# Designing a nanobody against a secondary thiamine-phosphate synthase enzyme

The target is a bacterial secondary thiamine-phosphate synthase enzyme. Its binding site consists mainly of a strand near the N-terminus and a neighboring helix.

Target sequence: MKVLHQFITVSTRGKRTYEITQAIQGVVRQSLVRTGVVTVFIRHTSASLVTYENVDPTAREDLHAYFERAVPEGDPNLVHTTEGSDDSTGHLRAALTRTSETFPIVCGSLTLGTWQGIFVFEHRKTAHSRVVDITAIGI

Starting nanobody: QVQLQESGGGLVQPGGSLRLSCAASGDVRSLLKVGWYRQSPGKQRELVATIYSNGITLHVYSVKGRFTISRENAKNAWYLQMNSLKPEDTGVYYCHAESWSGRQSWGQGTQVTVSS

Predicted complex (target, then binder):
């Protein structure tokens, strides 16, 4: 049984997706795991993970536009307002998406589909430093 | 193909700091990532940190909070800032580059010695 744990830091500059697929693939290669899983965990409450279509950027533009409509800033029913207009909505958006993902490792590689990428989804409008843990485990 | 040259190693006391530099020449635009590996006495070479062409940084957990990888595009240079150095950080530090095509390049190494 092999286990490798590493972390990455993503410098975000506003609400959008930031692809981390190649960094995860790099950890899997370094682990020498042939058959197993890789887990990905983001250490934040206002950024999250999505596995999403990665070929046409309009697909992710649509994702962003949806969340702007579904969880709008300035909602008068939100009472958590002390840390900025996008703090409470950032928490809600993160709660509606993933904080962790698990992917199979087969024959030493991630088994992503041709059109799949793995992304940090930033919900705050200012610059942030986001930490993501990556653990590969298997044989 | 690229050529890599490290500098900045030396002897420091525990708790001290060093900054390693890696200068690259050749086809630098082909690089996917540049990183640092170290080889401690009696051990195999291990990854320390990597920075990807899109700016994502990766660090091993043993250096979290102490080491920071960065790059300066104008100089085709990469840096490893090493703070709070411990005797177990002693070893030869190698700059490593991997291209998008998978070709790898290594520097000659620079010695770091943390002596109590």
């Amino acid at each position: 049984m092999k286990v490798l744990h590493q972390f990455i830091t993503v410098s975000t500059r506003g609400k959008r997706t930031y692809e981390i697929t190649q960094a995860i693939q790099g950890v899997v290669r370094q682990s020498l795991v042939r058959t197993g899983v890789v887990t990905v965990f983001i250490r934040h409450t206002s950024a999250s993970l999505v596995t999403y279509e990665n070929v046409d950027p309009t697909a992710r533009e649509d994702l962003h536009a949806y969340f702007e409509r579904a969880v709008p800033e300035g909602d008068p029913n939100l009472v958590h307002t002390t840390e900025g207009s996008d703090d409470s909505t950032g928490h809600l958006r993160a709660a509606l998406t993933r904080t962790s993902e698990t992917f199979p490792i087969v024959c030493g590689s991630l088994t992503l589909g041709t059109w799949q990428g793995i992304f940090v989804f930033e919900h705050r409008k200012t610059a942030h430093s986001r930490v993501v843990d990556i653990t590969a485990i298997g044989i | 193909q690229v050529q890599l040259q490290e500098s900045g190693g030396g002897l420091v006391q525990p708790g001290g700091s060093l900054r390693l530099s890696c200068a690259a020449s050749g086809d630098v635009r082909s690089l996917l990532k540049v990183g640092w590996y170290r080889q401690s006495p009696g051990k195999q070479r291990e990854l320390v940190a990597t920075i990807y062409s899109n700016g994502i940084t990766l660090h091993v957990y043993s250096v979290k909070g102490r080491f920071t990888i960065s790059r300066e595009n104008a100089k085709n240079a990469w840096y490893l800032q090493m703070n709070s150095l411990k005797p177990e950080d002693t070893g030869v530090y190698y700059c490593h580059a991997e291209s998008w095509s998978g070709r790898q390049s290594w520097g000659q190494g620079t010695q770091v010695t943390v002596s109590s």

Every complex here is a model, and every binding outcome is a prediction drawn from such models rather than a measurement. Numbering runs sequentially along each chain, without an antibody scheme.

Initially, the binder's CDR2 lies along target strand residues Gln6 to Val10 and also meets the helix, as do CDR1 and CDR3. Each mutant carries substitutions in the binder and is compared with the reference, the best design so far.

## L31I, T57I and L58R

What do L31I in CDR1 and T57I and L58R in CDR2 achieve? Predicted binding is about the same, so the reference stands.

Binder Leu58 rests against target Gln6 and Ile8. Arg58 keeps Ile8, reaches Gly26 and Val27 in the target helix, and hydrogen-bonds to Gln6 and the Gly26 backbone, while binder Val60 loses Gln6. Binder position 57 keeps its backbone hydrogen bond to target Thr9, and position 31 has no lasting contact either way. Added contacts need not bring a net gain.

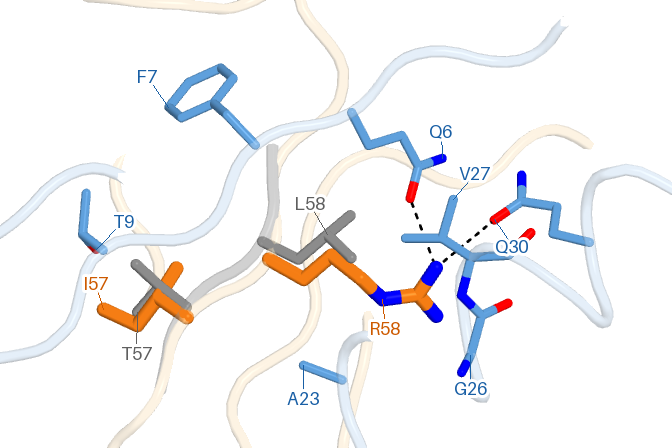
L58R and T57I near target Gln6, Thr9 and Gly26, with old side chains gray, new ones orange and target residues blue. These views use one predicted model apiece and draw its polar contacts as dashes; the text follows the consensus of the predictions, so the two can differ.

## T57A

How does trimming Thr57 to alanine fare? The mutant is predicted to bind much more weakly and is discarded.

Threonine bonds to target Thr9 through its backbone, which alanine could also do, yet no reliable binding arrangement emerges. Threonine's β-branched side chain may help hold the extended shape that strand pairing needs.

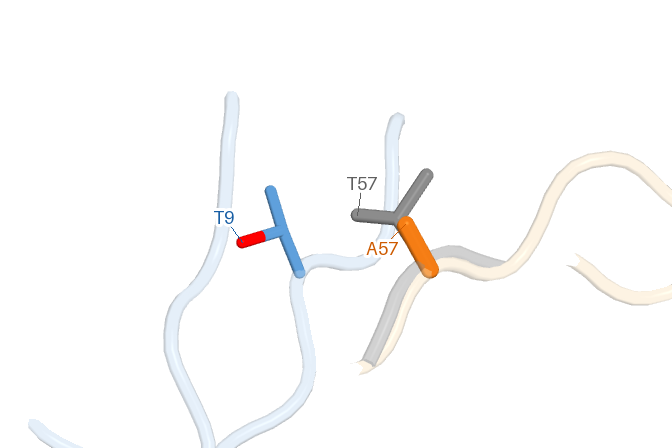
T57A beside target Thr9, overlaid on the reference pose.

## Y52F, T57M and E98D

What follows from Y52F and T57M in CDR2 with E98D in CDR3? Far weaker binding is predicted, and none is kept.

The mutant's placement is uncertain. Binder Tyr52, which lies against target Gln22 and Ala23, loses its hydroxyl, position 57 loses its branching, and the acid that forms a salt bridge with target Arg29 is shortened. Any of these could contribute.

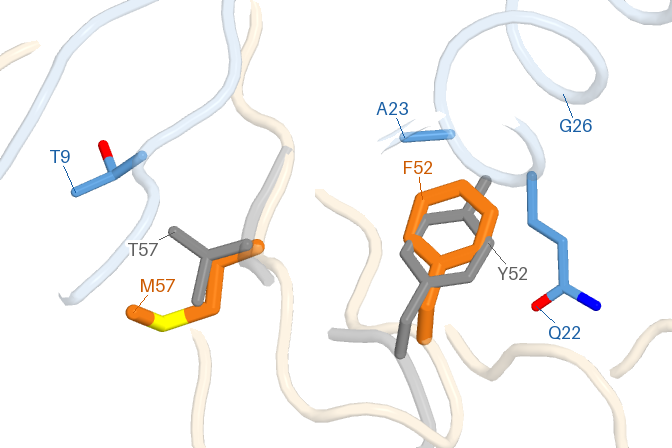
T57M and Y52F with target Thr9, Gln22 and Ala23.

## Y52K, I56L and L58I

How does CDR2 respond to Y52K, I56L and L58I? This mutant is predicted to bind far more weakly, leaving the reference unchanged.

Binder Ile56 normally nestles against target Ile8, Val10 and Ile20, with binder Leu58 nearby. Rearranging their branches may spoil that fit, while lysine puts a charge where a ring meets the helix. Without a dependable model, the causes cannot be separated.

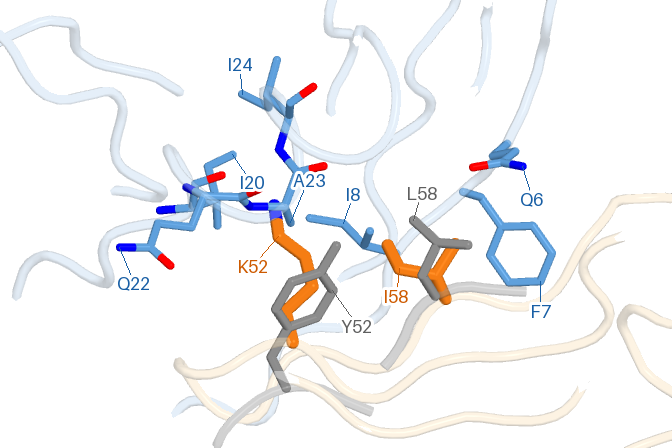
L58I and Y52K on the reference pose, near target Ile8, Gln22 and Ala23.

## T57I, L58R and W100K

What if T57I and L58R accompany W100K in CDR3? The combination is predicted to bind more tightly and becomes the reference.

Replacing leucine, binder Arg58 hydrogen-bonds to target Gln6 and Gln30 and lies along Ile8 and Gly26, spanning strand and helix. Binder Ile57 preserves the backbone pairing. Lys100 gives up tryptophan's contact with target Gln22, and binder Val60 again leaves target Gln6. The bond to Gln30 may explain the gain, but this design differs from the first mutant at both 31 and 100, so no single substitution earns the credit.

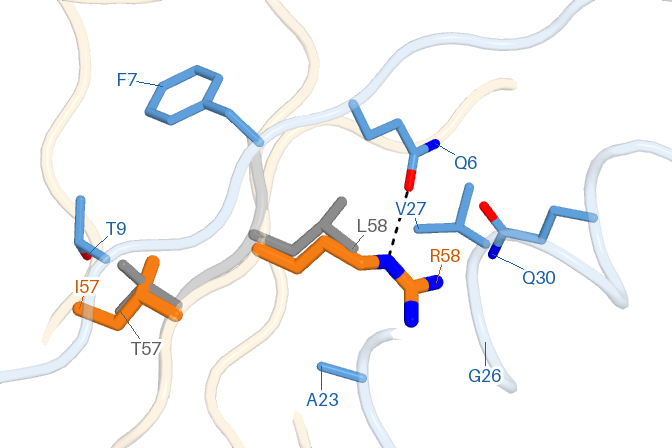
L58R and T57I among target Gln6, Thr9, Gly26 and Gln30.

## K33H, Y52N and E98K

What comes of changing all three CDRs with K33H, Y52N and E98K? Predicted binding weakens sharply, and the mutant is dropped.

Histidine should ease repulsion between binder Lys33 and target Arg29, but Lys98 turns that arginine's salt-bridge partner into another positive charge. Asn52 also removes the ring facing the helix. These are inferences, since the mutant cannot be placed reliably.

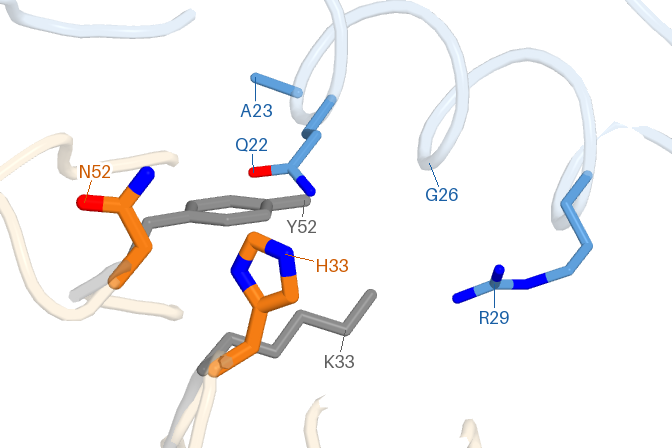
Y52N and K33H overlaid on the reference pose beside target Gln22, Ala23 and Arg29.

## S99T

Does S99T in CDR3 matter? Predicted binding is essentially unchanged, and the reference keeps serine. Neither residue consistently touches the target, so the added methyl group probably has little to act on.

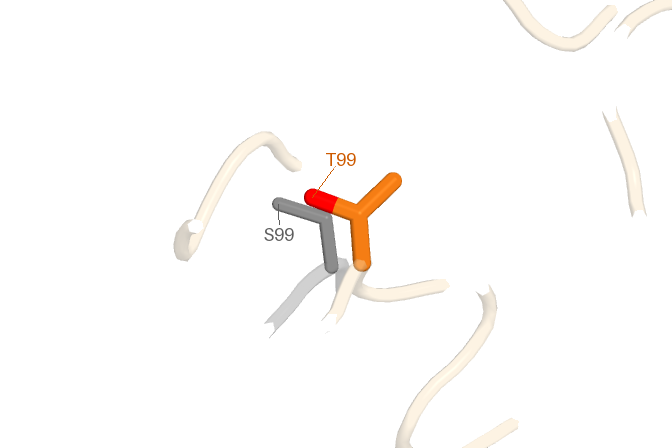
S99T, with no target residue close enough to draw.

## L32K

What does L32K in CDR1 do? The mutant is predicted to bind about as tightly as the reference and is not adopted.

Binder Leu32 only grazes target Gln22. Lysine sits near the like-charged target Arg29, which loses its salt bridge to binder Glu98. Both changes look unfavorable, so the contacts do not explain the neutral result.

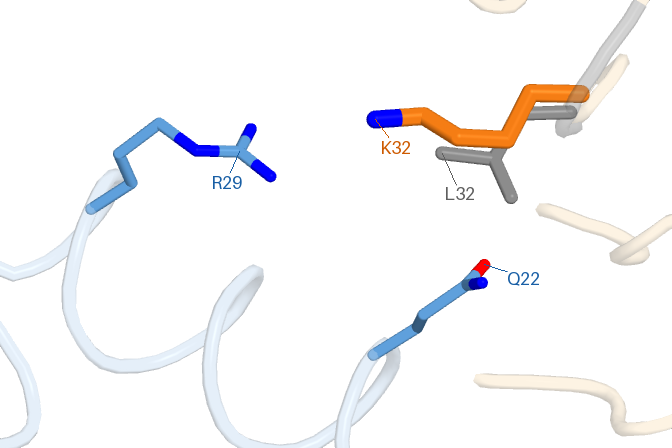
L32K near target Gln22 and Arg29.

## H59M

What is the effect of H59M in CDR2? The mutant is predicted to bind much more tightly and takes over as the reference.

Both residues form a backbone hydrogen bond with target Phe7 and lean against it, so the contacts alone do not account for the gain. Flexible, nonpolar methionine may fit the phenyl ring better than polar histidine does.

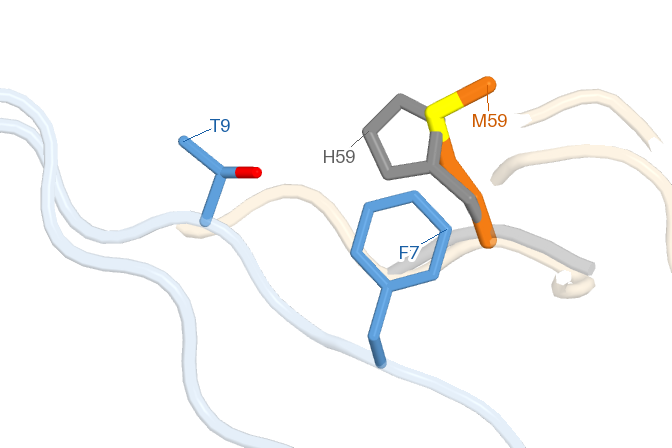
H59M beside target Phe7 and Thr9.

## L32K, K33E and S99T

How do L32K and S99T fare alongside K33E? Tighter binding is predicted, and all three enter the reference.

Binder Lys32 again trades a glancing contact with target Gln22 for proximity to Arg29, and binder Thr99 stays off the interface. Glu33 only brushes that arginine, but replaces a repelling charge with a complementary one. Since the other two substitutions are individually neutral in an earlier reference, charge reversal is a plausible cause, though it is not tested alone.

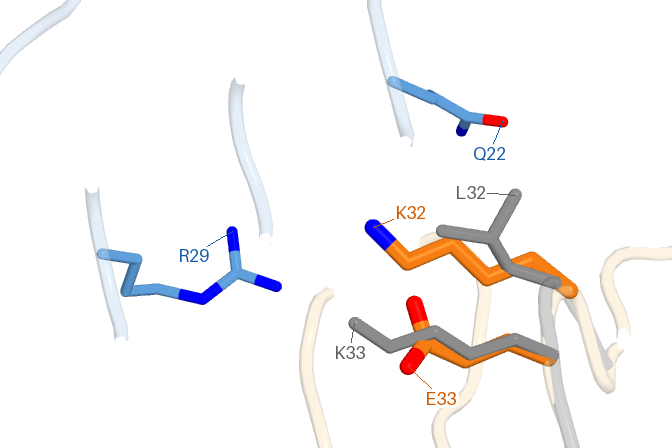
K33E and L32K with target Gln22 and Arg29.

## I56F, I57E and R58V

What happens when I56F, I57E and R58V rewrite the middle of CDR2? The mutant is predicted to bind far more weakly and is set aside.

No trustworthy complex emerges. Phenylalanine may crowd isoleucine's place against target Ile8, Val10 and Ile20, glutamate is less inclined to form a strand, and valine cannot supply arginine's hydrogen bonds to target Gln6 and Gln30.

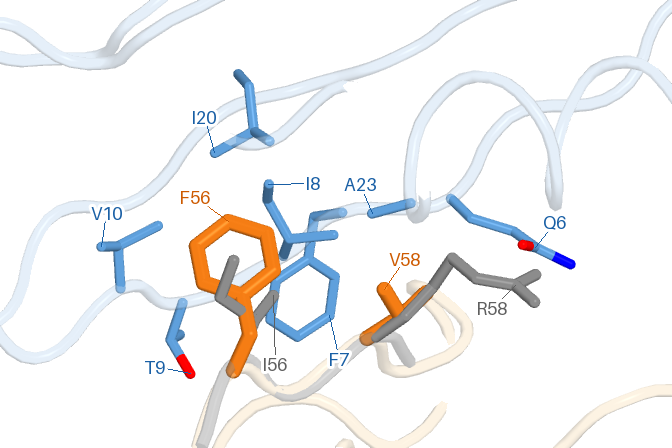
R58V and I56F on the reference pose, near target Gln6, Ile8, Val10 and Ile20.

## I56R, I57V and R58H

What about I56R, I57V and R58H at the same positions? Predicted binding is again much weaker, so the reference holds.

The binding geometry is unresolved. Val57 retains branching, but Arg56 would bring charge to a hydrophobic patch, and His58 is probably too short to link target Gln6 and Gln30.

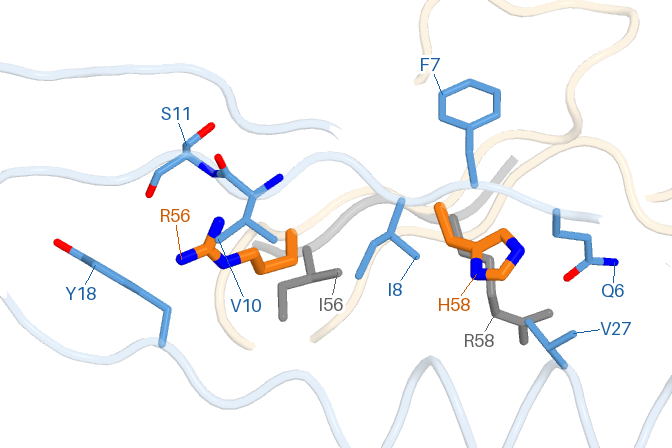
R58H and I56R overlaid on the reference pose beside target Gln6, Ile8 and Val10.

## I57Y, R58G and E98I

Where do I57Y, R58G and E98I lead? This design is predicted to bind much more weakly and is not retained.

Binder Tyr57 keeps the backbone bond to target Thr9, but Gly58 merely skims the strand, without arginine's hydrogen bonds. Binder Tyr37 loses its hydrogen bond to target Gln30, and binder Tyr52 parts from target Gln22. Meanwhile, target Arg29 gains closer contact with binder position 98 and a salt bridge to binder Glu33, and binder Lys32 and Leu47 meet target Gln22 and Gln30, respectively. These additions apparently cannot offset the disruption around CDR2.

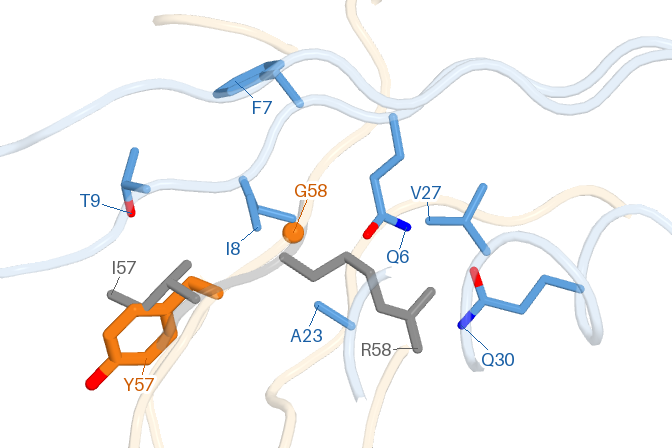
R58G and I57Y among target Gln6, Ile8, Thr9 and Gln30.

## I57N

How does I57N behave alone? It is predicted to bind more weakly, so isoleucine stays.

The backbone bond to target Thr9 survives, and binder Glu33 even gains a salt bridge with target Arg29, so contacts do not explain the loss. Asparagine's lower preference for strands might, consistent with T57A.

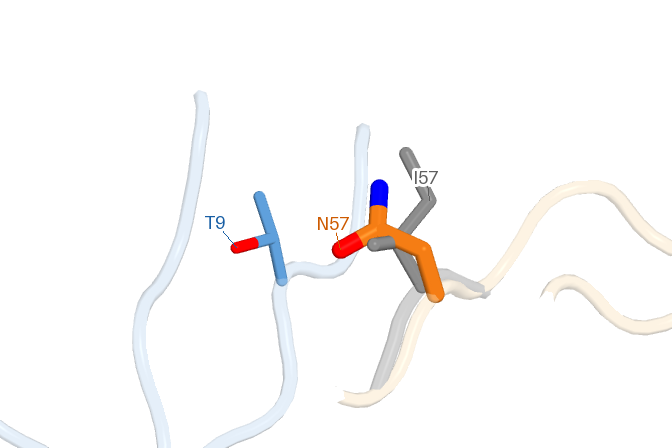
I57N beside target Thr9.

## M59H

What does restoring histidine through M59H do in this background? The mutant is predicted to bind more weakly, and methionine remains.

Backbone bonding and side-chain contact with target Phe7 both persist. The reversal supports the inference that a pliable, nonpolar side chain suits this ring.

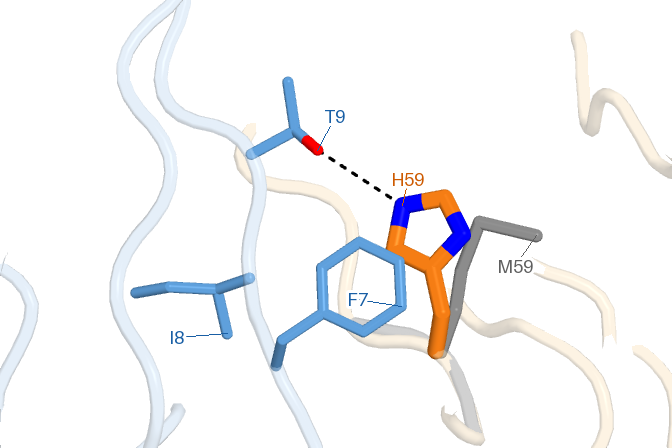
M59H with target Phe7, Ile8 and Thr9.

## E33L, Y52W and R58H

What results from E33L, Y52W and R58H? Much weaker binding is predicted, and the substitutions are rejected.

Leu33 removes the negative charge near target Arg29, Trp52 may be too bulky beside target Gln22 and Ala23, and His58 lacks arginine's reach. The complex is too uncertain to show which matters most.

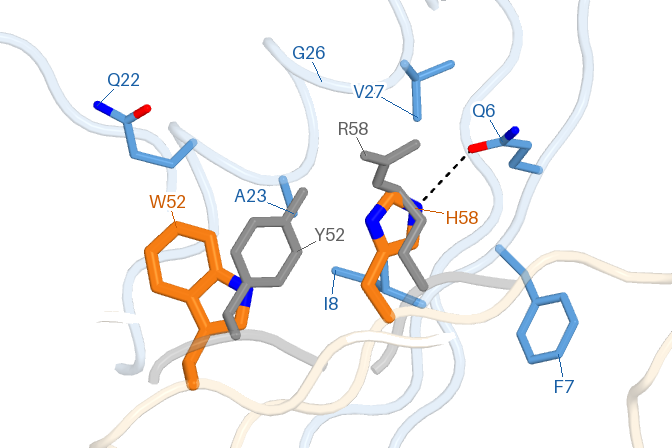
R58H and Y52W on the reference pose, near target Gln6, Gln22 and Ala23.

## The resulting design and the target's preferences

The best design carries L32K, K33E, T57I, L58R, H59M, S99T and W100K. It is predicted to bind far more tightly than the starting nanobody, with a confidently modeled interface.

Final nanobody: QVQLQESGGGLVQPGGSLRLSCAASGDVRSLKEVGWYRQSPGKQRELVATIYSNGIIRMVYSVKGRFTISRENAKNAWYLQMNSLKPEDTGVYYCHAETKSGRQSWGQGTQVTVSS

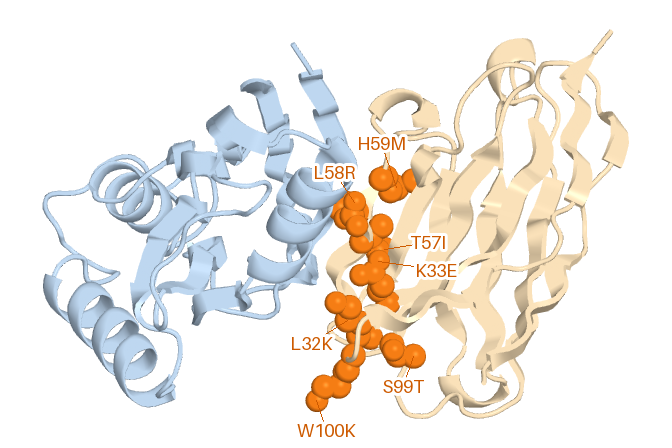
The final complex, with the target pale blue, the binder pale orange and side chains that differ from the start as orange spheres.

The predictions favor a CDR2 whose backbone pairs with target Phe7 and Thr9. The clearest evidence, from single substitutions, supports methionine at binder position 59 and a β-branched residue such as isoleucine at 57. Combined substitutions suggest keeping binder Ile56 on the hydrophobic patch, Tyr52 against the helix, Arg58 between target Gln6 and Gln30, and an acid at binder position 33 near target Arg29. In the binder's framework, Tyr37 hydrogen-bonds to target Gln30, while Tyr61 and Lys64 help cover target Phe7.

Binder positions 31, 32, 99 and 100 appear more tolerant. The predictions disfavor alanine or asparagine at 57, histidine at 59, and combinations that replace Tyr52, Ile56 or Arg58, even when new contacts form elsewhere.